# Mutating a nanobody against a Pseudomonas antibiotic biosynthesis monooxygenase

The target was an antibiotic biosynthesis monooxygenase from Pseudomonas.

Target sequence: MPIVAVNTVHIRLNAGEGCALDILQALASRLAESAGCLGYGLTPCPQDQRTWILAGYWASEAQMNAHFSSAQMISAINRMVESRAYLGFACFCLPVLGG

Starting nanobody, numbered sequentially along the chain: QLQLVESGGGLVQAGGSLRLSCTASGFGLLMGWFRQGPGKEREFVASIITISGSTNYADSVKGRFTISRDNAKNTLYLQMNSLKSEDTAVYYCAASNYYSIDFPGLPEGYDYWGKGTRVTVSS

All structures and changes in binding described here were predicted by computer, not measured in experiments.

## Ile49Leu and Phe103Leu

The first mutant put leucine at two nanobody positions. Ile49 had only grazed the target's Ile77 and Val81, and Phe103 had made similarly light contact with the target's Tyr86.

Predicted affinity rose, and this mutant became the parent sequence. Both leucines brushed the same residues as their predecessors, so the contacts did not explain the gain, and neither mutation could be credited alone.

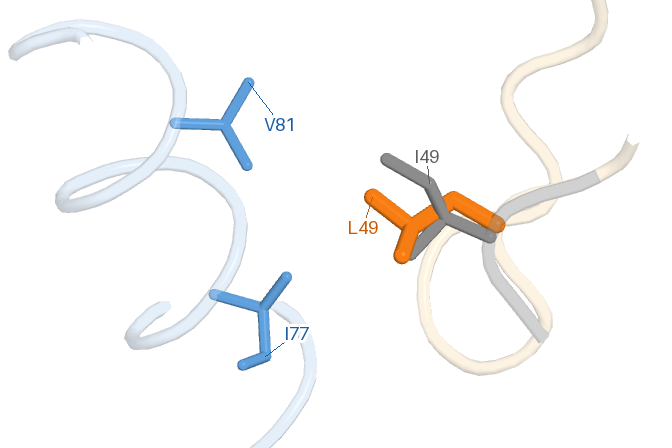
Ile49Leu beside target Ile77 and Val81, with the old side chain in gray, the new one in orange and the target's residues in blue. In every panel, a dashed line is a polar contact in that particular model; the description keeps to bonds found in a majority of the models.

## Leu29Lys

The nanobody's Leu29, which rested against the ring of target Phe89, was changed to lysine. The mutant was predicted to bind far worse and was dropped. The model could not place it on the target with confidence. A likely reason is that lysine brought a charge into a hydrophobic contact, where little would compensate for the loss of surrounding water.

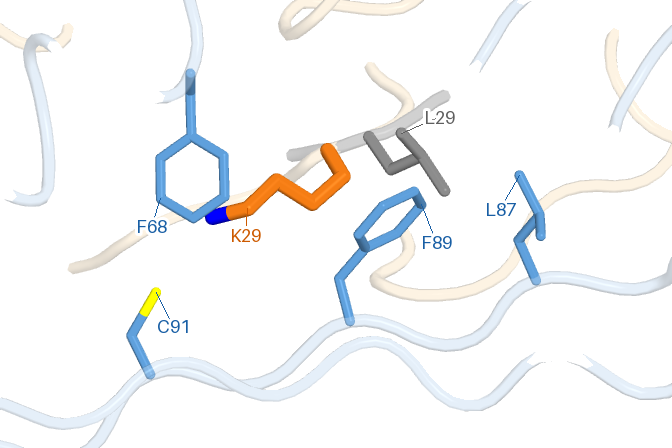
Leu29Lys with target Phe68, Leu87, Phe89 and Cys91.

## Tyr99Pro

Proline replaced the nanobody's Tyr99, which packed against target Val81 and shared a backbone hydrogen bond with target Leu87. Predicted affinity fell sharply, so tyrosine stayed.

No reliable complex emerged. Proline lacks an amide hydrogen and restricts the shape of the main chain, so it may have disrupted the backbone pairing as well as removing the aromatic ring.

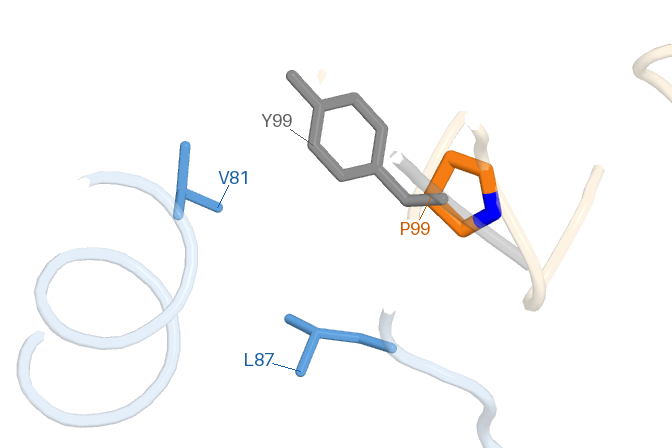
Tyr99Pro next to target Val81 and Leu87.

## Tyr98Val and Tyr99Pro

This mutant combined the same proline with valine at nanobody position 98. In the parent sequence, Tyr98 lay against target Tyr86 and Gly88, while Tyr99 engaged target Val81 and Leu87.

By the model, the pair was much less likely to bind, and it was set aside. Its position on the target was uncertain. Proline alone had been enough for a large loss, so the result said little about valine.

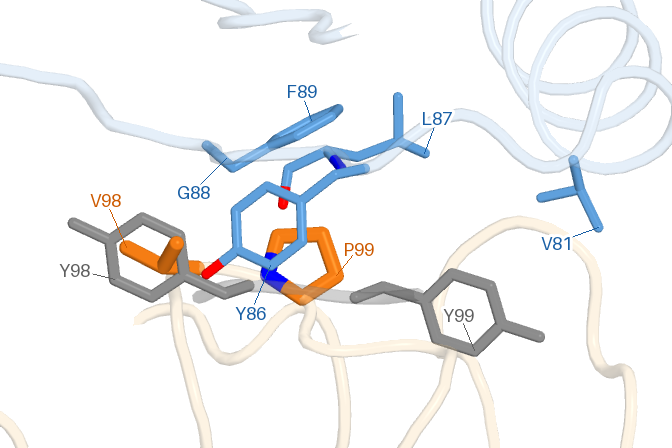
Tyr98Val and Tyr99Pro, laid onto the parent sequence's pose, with target Val81, Tyr86, Leu87, Gly88 and Phe89.

## Leu49His and Ser52Thr

Two nanobody residues near a helical part of the target changed together. Leu49 had lightly touched target Ile77 and Val81, and Ser52 had just reached target Asn78.

Predicted affinity was far lower, and the parent sequence was retained. There was no trustworthy structure to inspect. A polar histidine ring may have suited its hydrophobic neighbours poorly, but this mutant alone could not separate the two mutations.

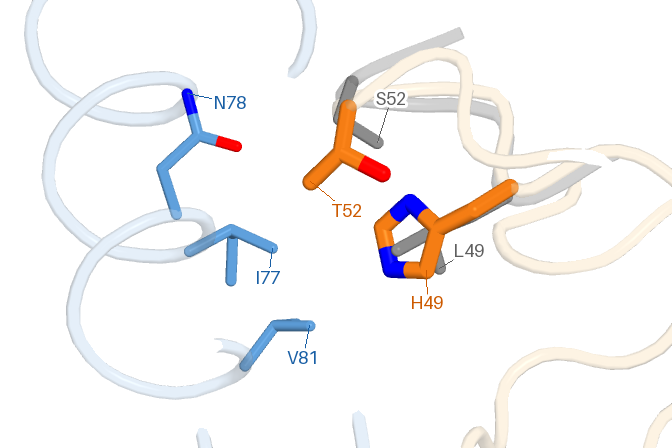
Leu49His and Ser52Thr near target Ile77, Asn78 and Val81.

## Leu29His and Asn97Thr

Both mutations affected partners of the target's Phe89: the nanobody's Leu29 packed against it, and Asn97 formed a hydrogen bond with it, backbone to backbone. The combination was predicted to be very harmful and was not kept.

The model found no convincing binding arrangement. After the lysine result, added polarity at position 29 was a plausible cause, although the branched threonine could also have disturbed the main chain at 97.

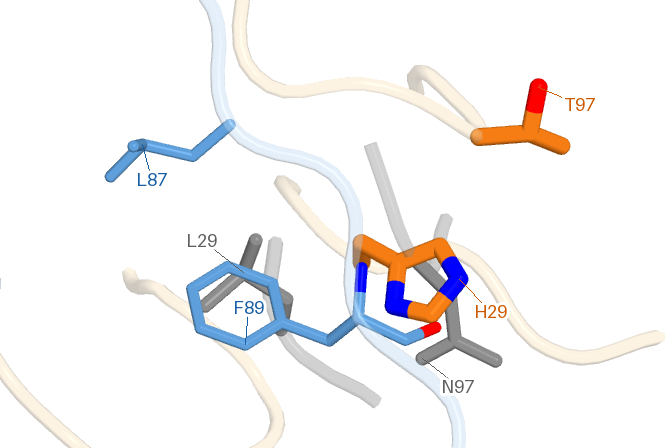
Leu29His and Asn97Thr with target Leu87 and Phe89.

## Tyr98Asn and Ser100Gly

Here two nanobody side chains were trimmed. Tyr98 had leaned on target Tyr86 and Gly88, and Ser100 on that same tyrosine. Predicted affinity was about unchanged, and the parent sequence stayed as it was.

Asn98 only skimmed target Leu87 and Gly88, and Gly100 did the same with target Ala85 and Tyr86. Meanwhile, the nanobody's Leu103 settled against target Tyr86. That contact may have offset the losses, or the original side chains may have contributed little.

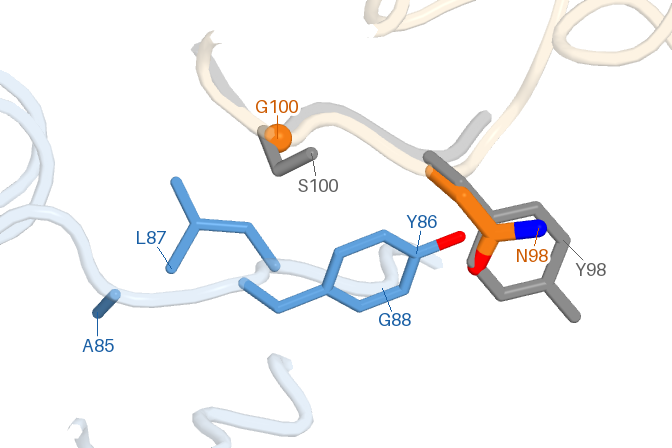
Tyr98Asn and Ser100Gly along target Ala85, Tyr86, Leu87 and Gly88.

## Leu29Val and Ile51Val

Valine shortened two hydrophobic nanobody residues by one carbon each. Leu29 had contacted target Phe89, while Ile51 sat among target Met73, Ile74, Ile77 and Phe89.

This mutant was predicted to bind much worse, and neither valine was carried forward. Its placement was too uncertain to reveal new contacts. Since both positions remained nonpolar, the loss suggested that reach and shape mattered as well as hydrophobicity.

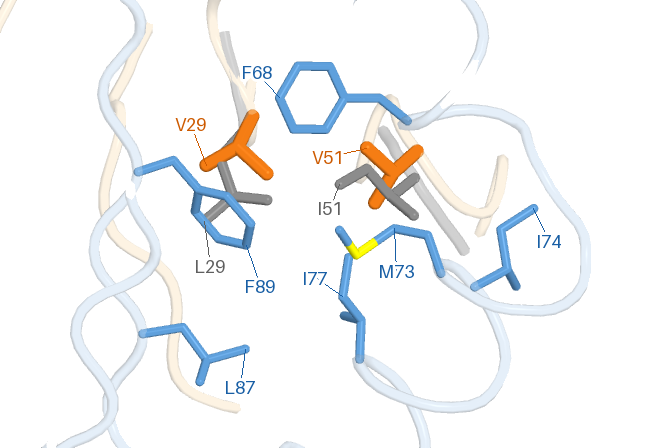
Leu29Val and Ile51Val among target Phe68, Met73, Ile74, Ile77, Leu87 and Phe89.

## Ile51Val and Tyr98Trp

The valine at nanobody position 51 was next paired with tryptophan at 98. Ile51 had packed against target Met73, Ile74, Ile77 and Phe89, and Tyr98 against target Tyr86 and Gly88. Predicted affinity fell, leaving the parent sequence in place.

Val51 kept the same partners, and Trp98 added target His10 and Leu87 to those of the tyrosine. Touching more residues was evidently not enough. Valine may have filled its site less snugly, though a cost from tryptophan could not be excluded.

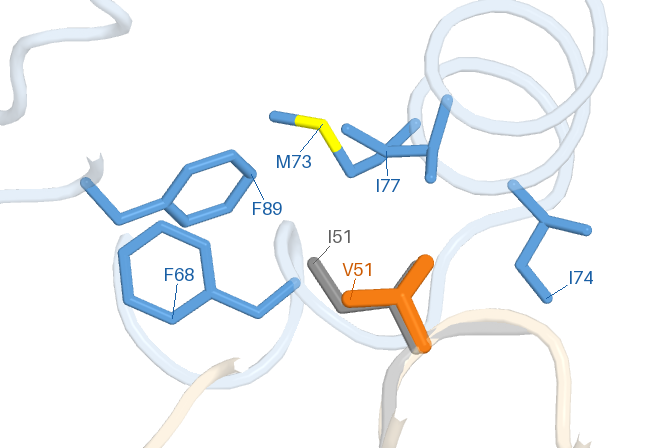
Ile51Val with target Phe68, Met73, Ile74, Ile77 and Phe89.

## Leu49Phe

Phenylalanine replaced the nanobody's Leu49, which made only glancing contact with target Ile77 and Val81. The mutation was predicted to be strongly harmful, so leucine remained.

The model gave no dependable pose. The rigid ring may have been too bulky, crowding either the target or neighbouring nanobody residues. Light contact with a target does not necessarily mean there is room to grow.

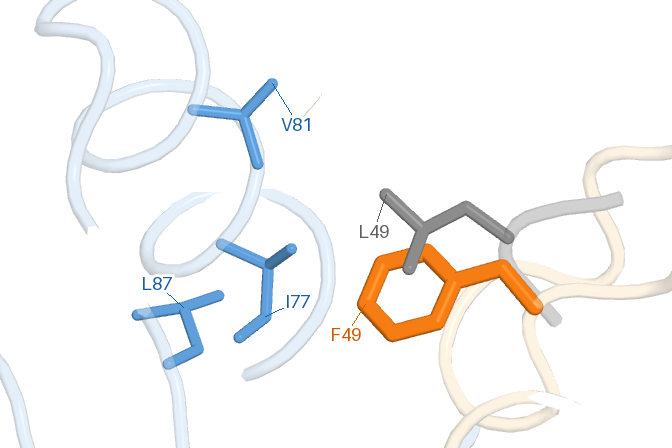
Leu49Phe beside target Ile77, Val81 and Leu87.

## Tyr99Arg and Ser100Asp

This mutant placed opposite charges side by side in the nanobody. Tyr99 had packed against target Val81 and paired with the backbone of target Leu87, while Ser100 rested on target Tyr86.

Predicted affinity dropped steeply, and both mutations were discarded. No bound structure could be assigned with confidence. The charges probably matched this largely nonpolar surface poorly, but their separate effects were unknown.

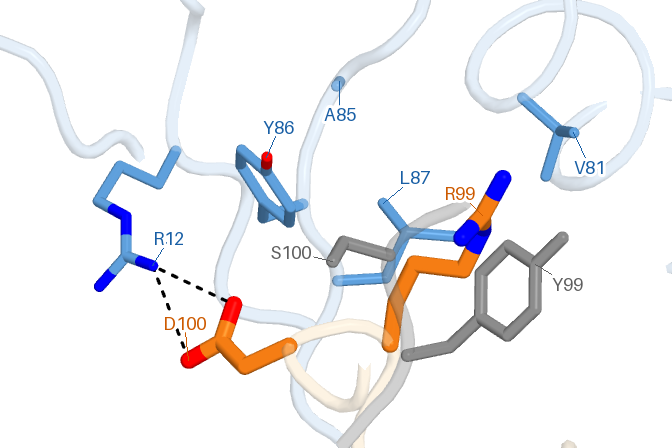
Tyr99Arg and Ser100Asp with target Arg12, Val81, Ala85, Tyr86 and Leu87.

## Ile51Trp

The nanobody's Ile51, nestled among target Met73, Ile74, Ile77 and Phe89, became tryptophan. The model rated this mutant far less likely to bind, and isoleucine was kept.

The complex was left poorly defined. Tryptophan's double ring was probably too large for a site that isoleucine already occupied well.

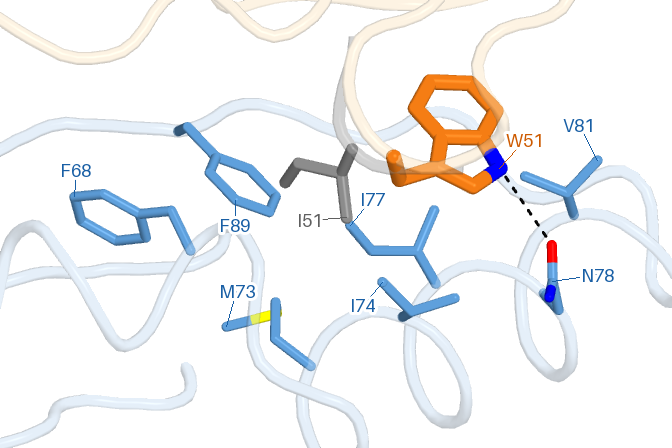
Ile51Trp amid target Phe68, Met73, Ile74, Ile77, Asn78, Val81 and Phe89.

## Leu29Gly

Glycine removed the side chain with which the nanobody's Leu29 met target Phe89. Predicted affinity was much lower, and the mutation went no further.

The model did not settle on a credible pose. Glycine adds neither charge nor bulk, so the likely cost was lost hydrophobic packing, perhaps compounded by a floppier loop.

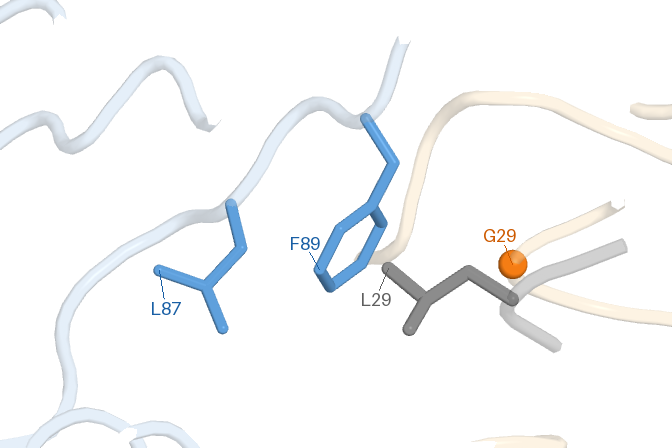
Leu29Gly facing target Leu87 and Phe89.

## Asn97Leu and Tyr98Asn

Two adjacent nanobody residues changed here. Asn97 had made a backbone hydrogen bond to target Phe89, and Tyr98 had covered target Tyr86 and Gly88. The pair was predicted to be harmless, but it offered no clear gain and was not adopted.

Leu97 preserved the hydrogen bond, which made sense for an interaction between main-chain atoms. Asn98 still packed against target Tyr86. For a second time, the aromatic ring at 98 appeared dispensable.

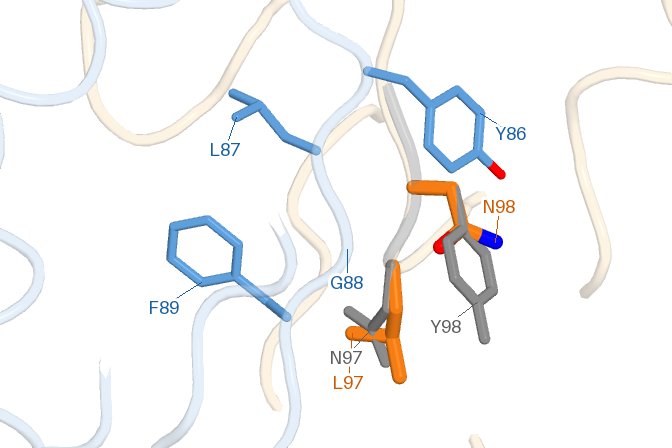
Asn97Leu and Tyr98Asn alongside target Tyr86, Leu87, Gly88 and Phe89.

## Leu49Lys and Leu103Lys

Lysines replaced both nanobody leucines introduced in the first mutant. Leu49 had brushed target Ile77 and Val81, and Leu103 had grazed target Tyr86. The result was predicted to bind far worse, so the leucines stayed.

Without a reliable structure, the cause was uncertain. A charge near the hydrophobic helix residues may have been costly, in keeping with the earlier sensitivity of position 49, but Lys103 could have contributed too.

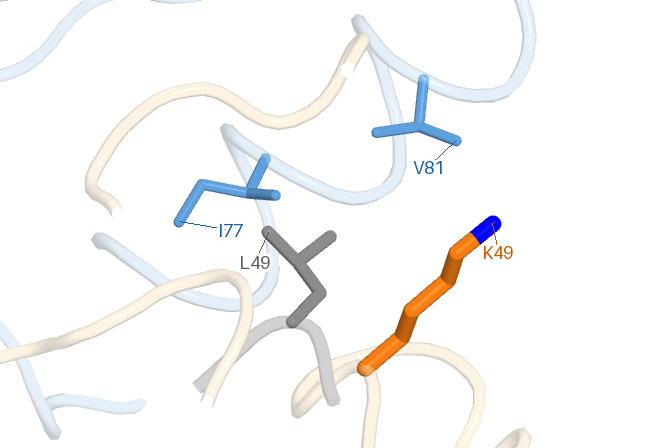
Leu49Lys near target Ile77 and Val81.

## Phe27Leu and Leu29Phe

These mutations made a phenylalanine and a leucine trade places in the nanobody. Phe27 had packed against target Phe68 and Phe89, and Leu29 against Phe89 alone. Predicted affinity was higher, and the mutant became the new parent sequence.

Leu27 held on to both aromatic partners, while Phe29 reached target Ile77 and Leu87 as well as Phe89. The ring seemed better placed at 29, where it bridged helix and strand, although the mutations were only assessed together.

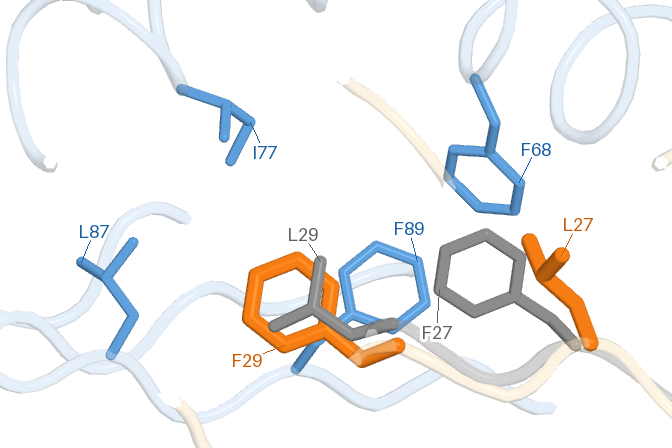
Phe27Leu and Leu29Phe with target Phe68, Ile77, Leu87 and Phe89.

## Ser52Thr

Threonine was now introduced alone at nanobody position 52, where the serine of the new parent sequence lightly touched target Ile74, Ile77 and Asn78. The mutation was predicted to be helpful and was carried forward.

Thr52 packed more closely against those same residues, probably because its extra methyl group filled a small gap. This also pointed to histidine as the problem in the earlier Leu49His and Ser52Thr pair, though the parent sequence had changed since then.

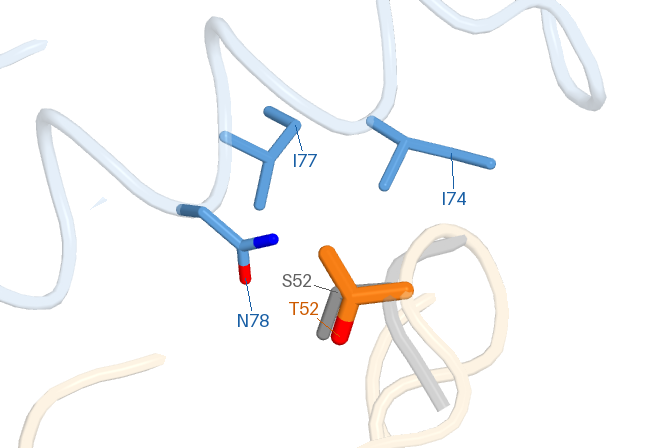
Ser52Thr beside target Ile74, Ile77 and Asn78.

## Phe29Ile and Ile51Thr

This mutant altered two closely packed nanobody residues. Phe29 had contacted target Ile77, Leu87 and Phe89, and Ile51 had contacted target Phe68, Met73, Ile74, Ile77 and Phe89. Predicted affinity fell a long way, and neither mutation was kept.

Ile29 met target Phe68 and Phe89 but no longer packed against Ile77 or Leu87. Thr51 retained only target Phe68 and Ile77. The smaller side chains probably left the hydrophobic patch underfilled, with threonine also bringing a hydroxyl into it.

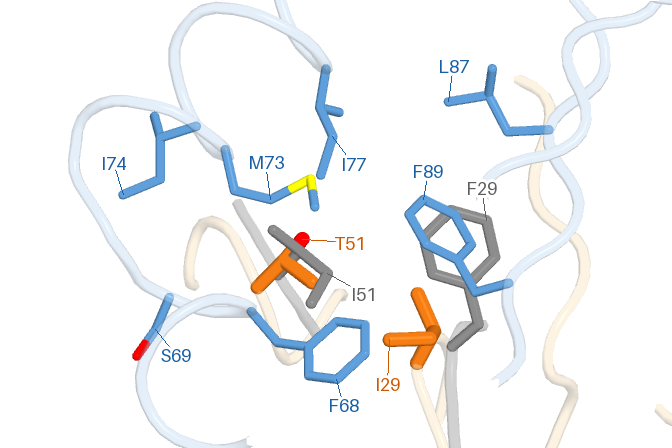
Phe29Ile and Ile51Thr with target Phe68, Ser69, Met73, Ile74, Ile77, Leu87 and Phe89.

## The final sequence and what the predictions favored

The best design carried Phe27Leu, Leu29Phe, Ile49Leu, Ser52Thr and Phe103Leu. It was predicted to bind far better than the starting nanobody, and its interface was modelled with confidence.

Final nanobody: QLQLVESGGGLVQAGGSLRLSCTASGLGFLMGWFRQGPGKEREFVASILTITGSTNYADSVKGRFTISRDNAKNTLYLQMNSLKSEDTAVYYCAASNYYSIDLPGLPEGYDYWGKGTRVTVSS

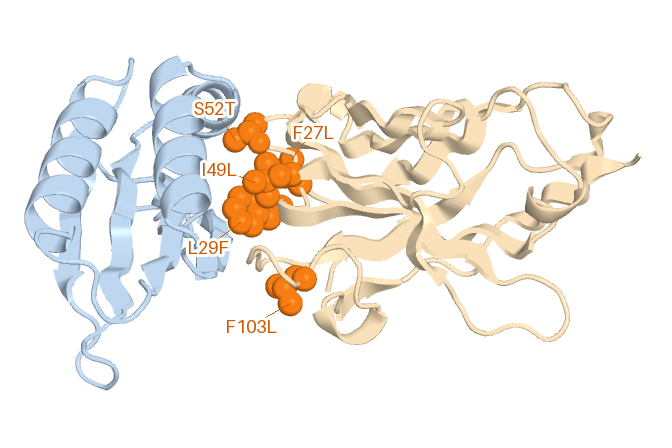
The whole final complex, with the target in pale blue, the nanobody in pale orange and the side chains that differ from the start as orange spheres.

The predictions favored well-fitted hydrophobic side chains over the target patch formed by helical Phe68, Met73, Ile74 and Ile77 and strand residues Leu87 and Phe89. On the nanobody, that meant leucine at 27 together with phenylalanine at 29, isoleucine at 51, and threonine at 52 reaching toward target Asn78. Position 49 made little direct contact, yet did best with a medium-sized aliphatic residue.

The other part of the modelled interface was backbone pairing, from nanobody positions 97 and 99 to target Phe89 and Leu87. Tyrosine remained the preferred residue at 99, where it also packed against target Val81. Nanobody positions 97, 98 and 100 were more forgiving, accepting leucine, asparagine and glycine, respectively, in the pairs tried.

The predictions argued against lysine or glycine at 29, large rings at 49 or 51, and proline at 99. With less certainty, because the evidence came from double mutants, they also discouraged smaller or more polar residues at 29 and 51, polar or charged ones at 49, and charges at 99 and 100.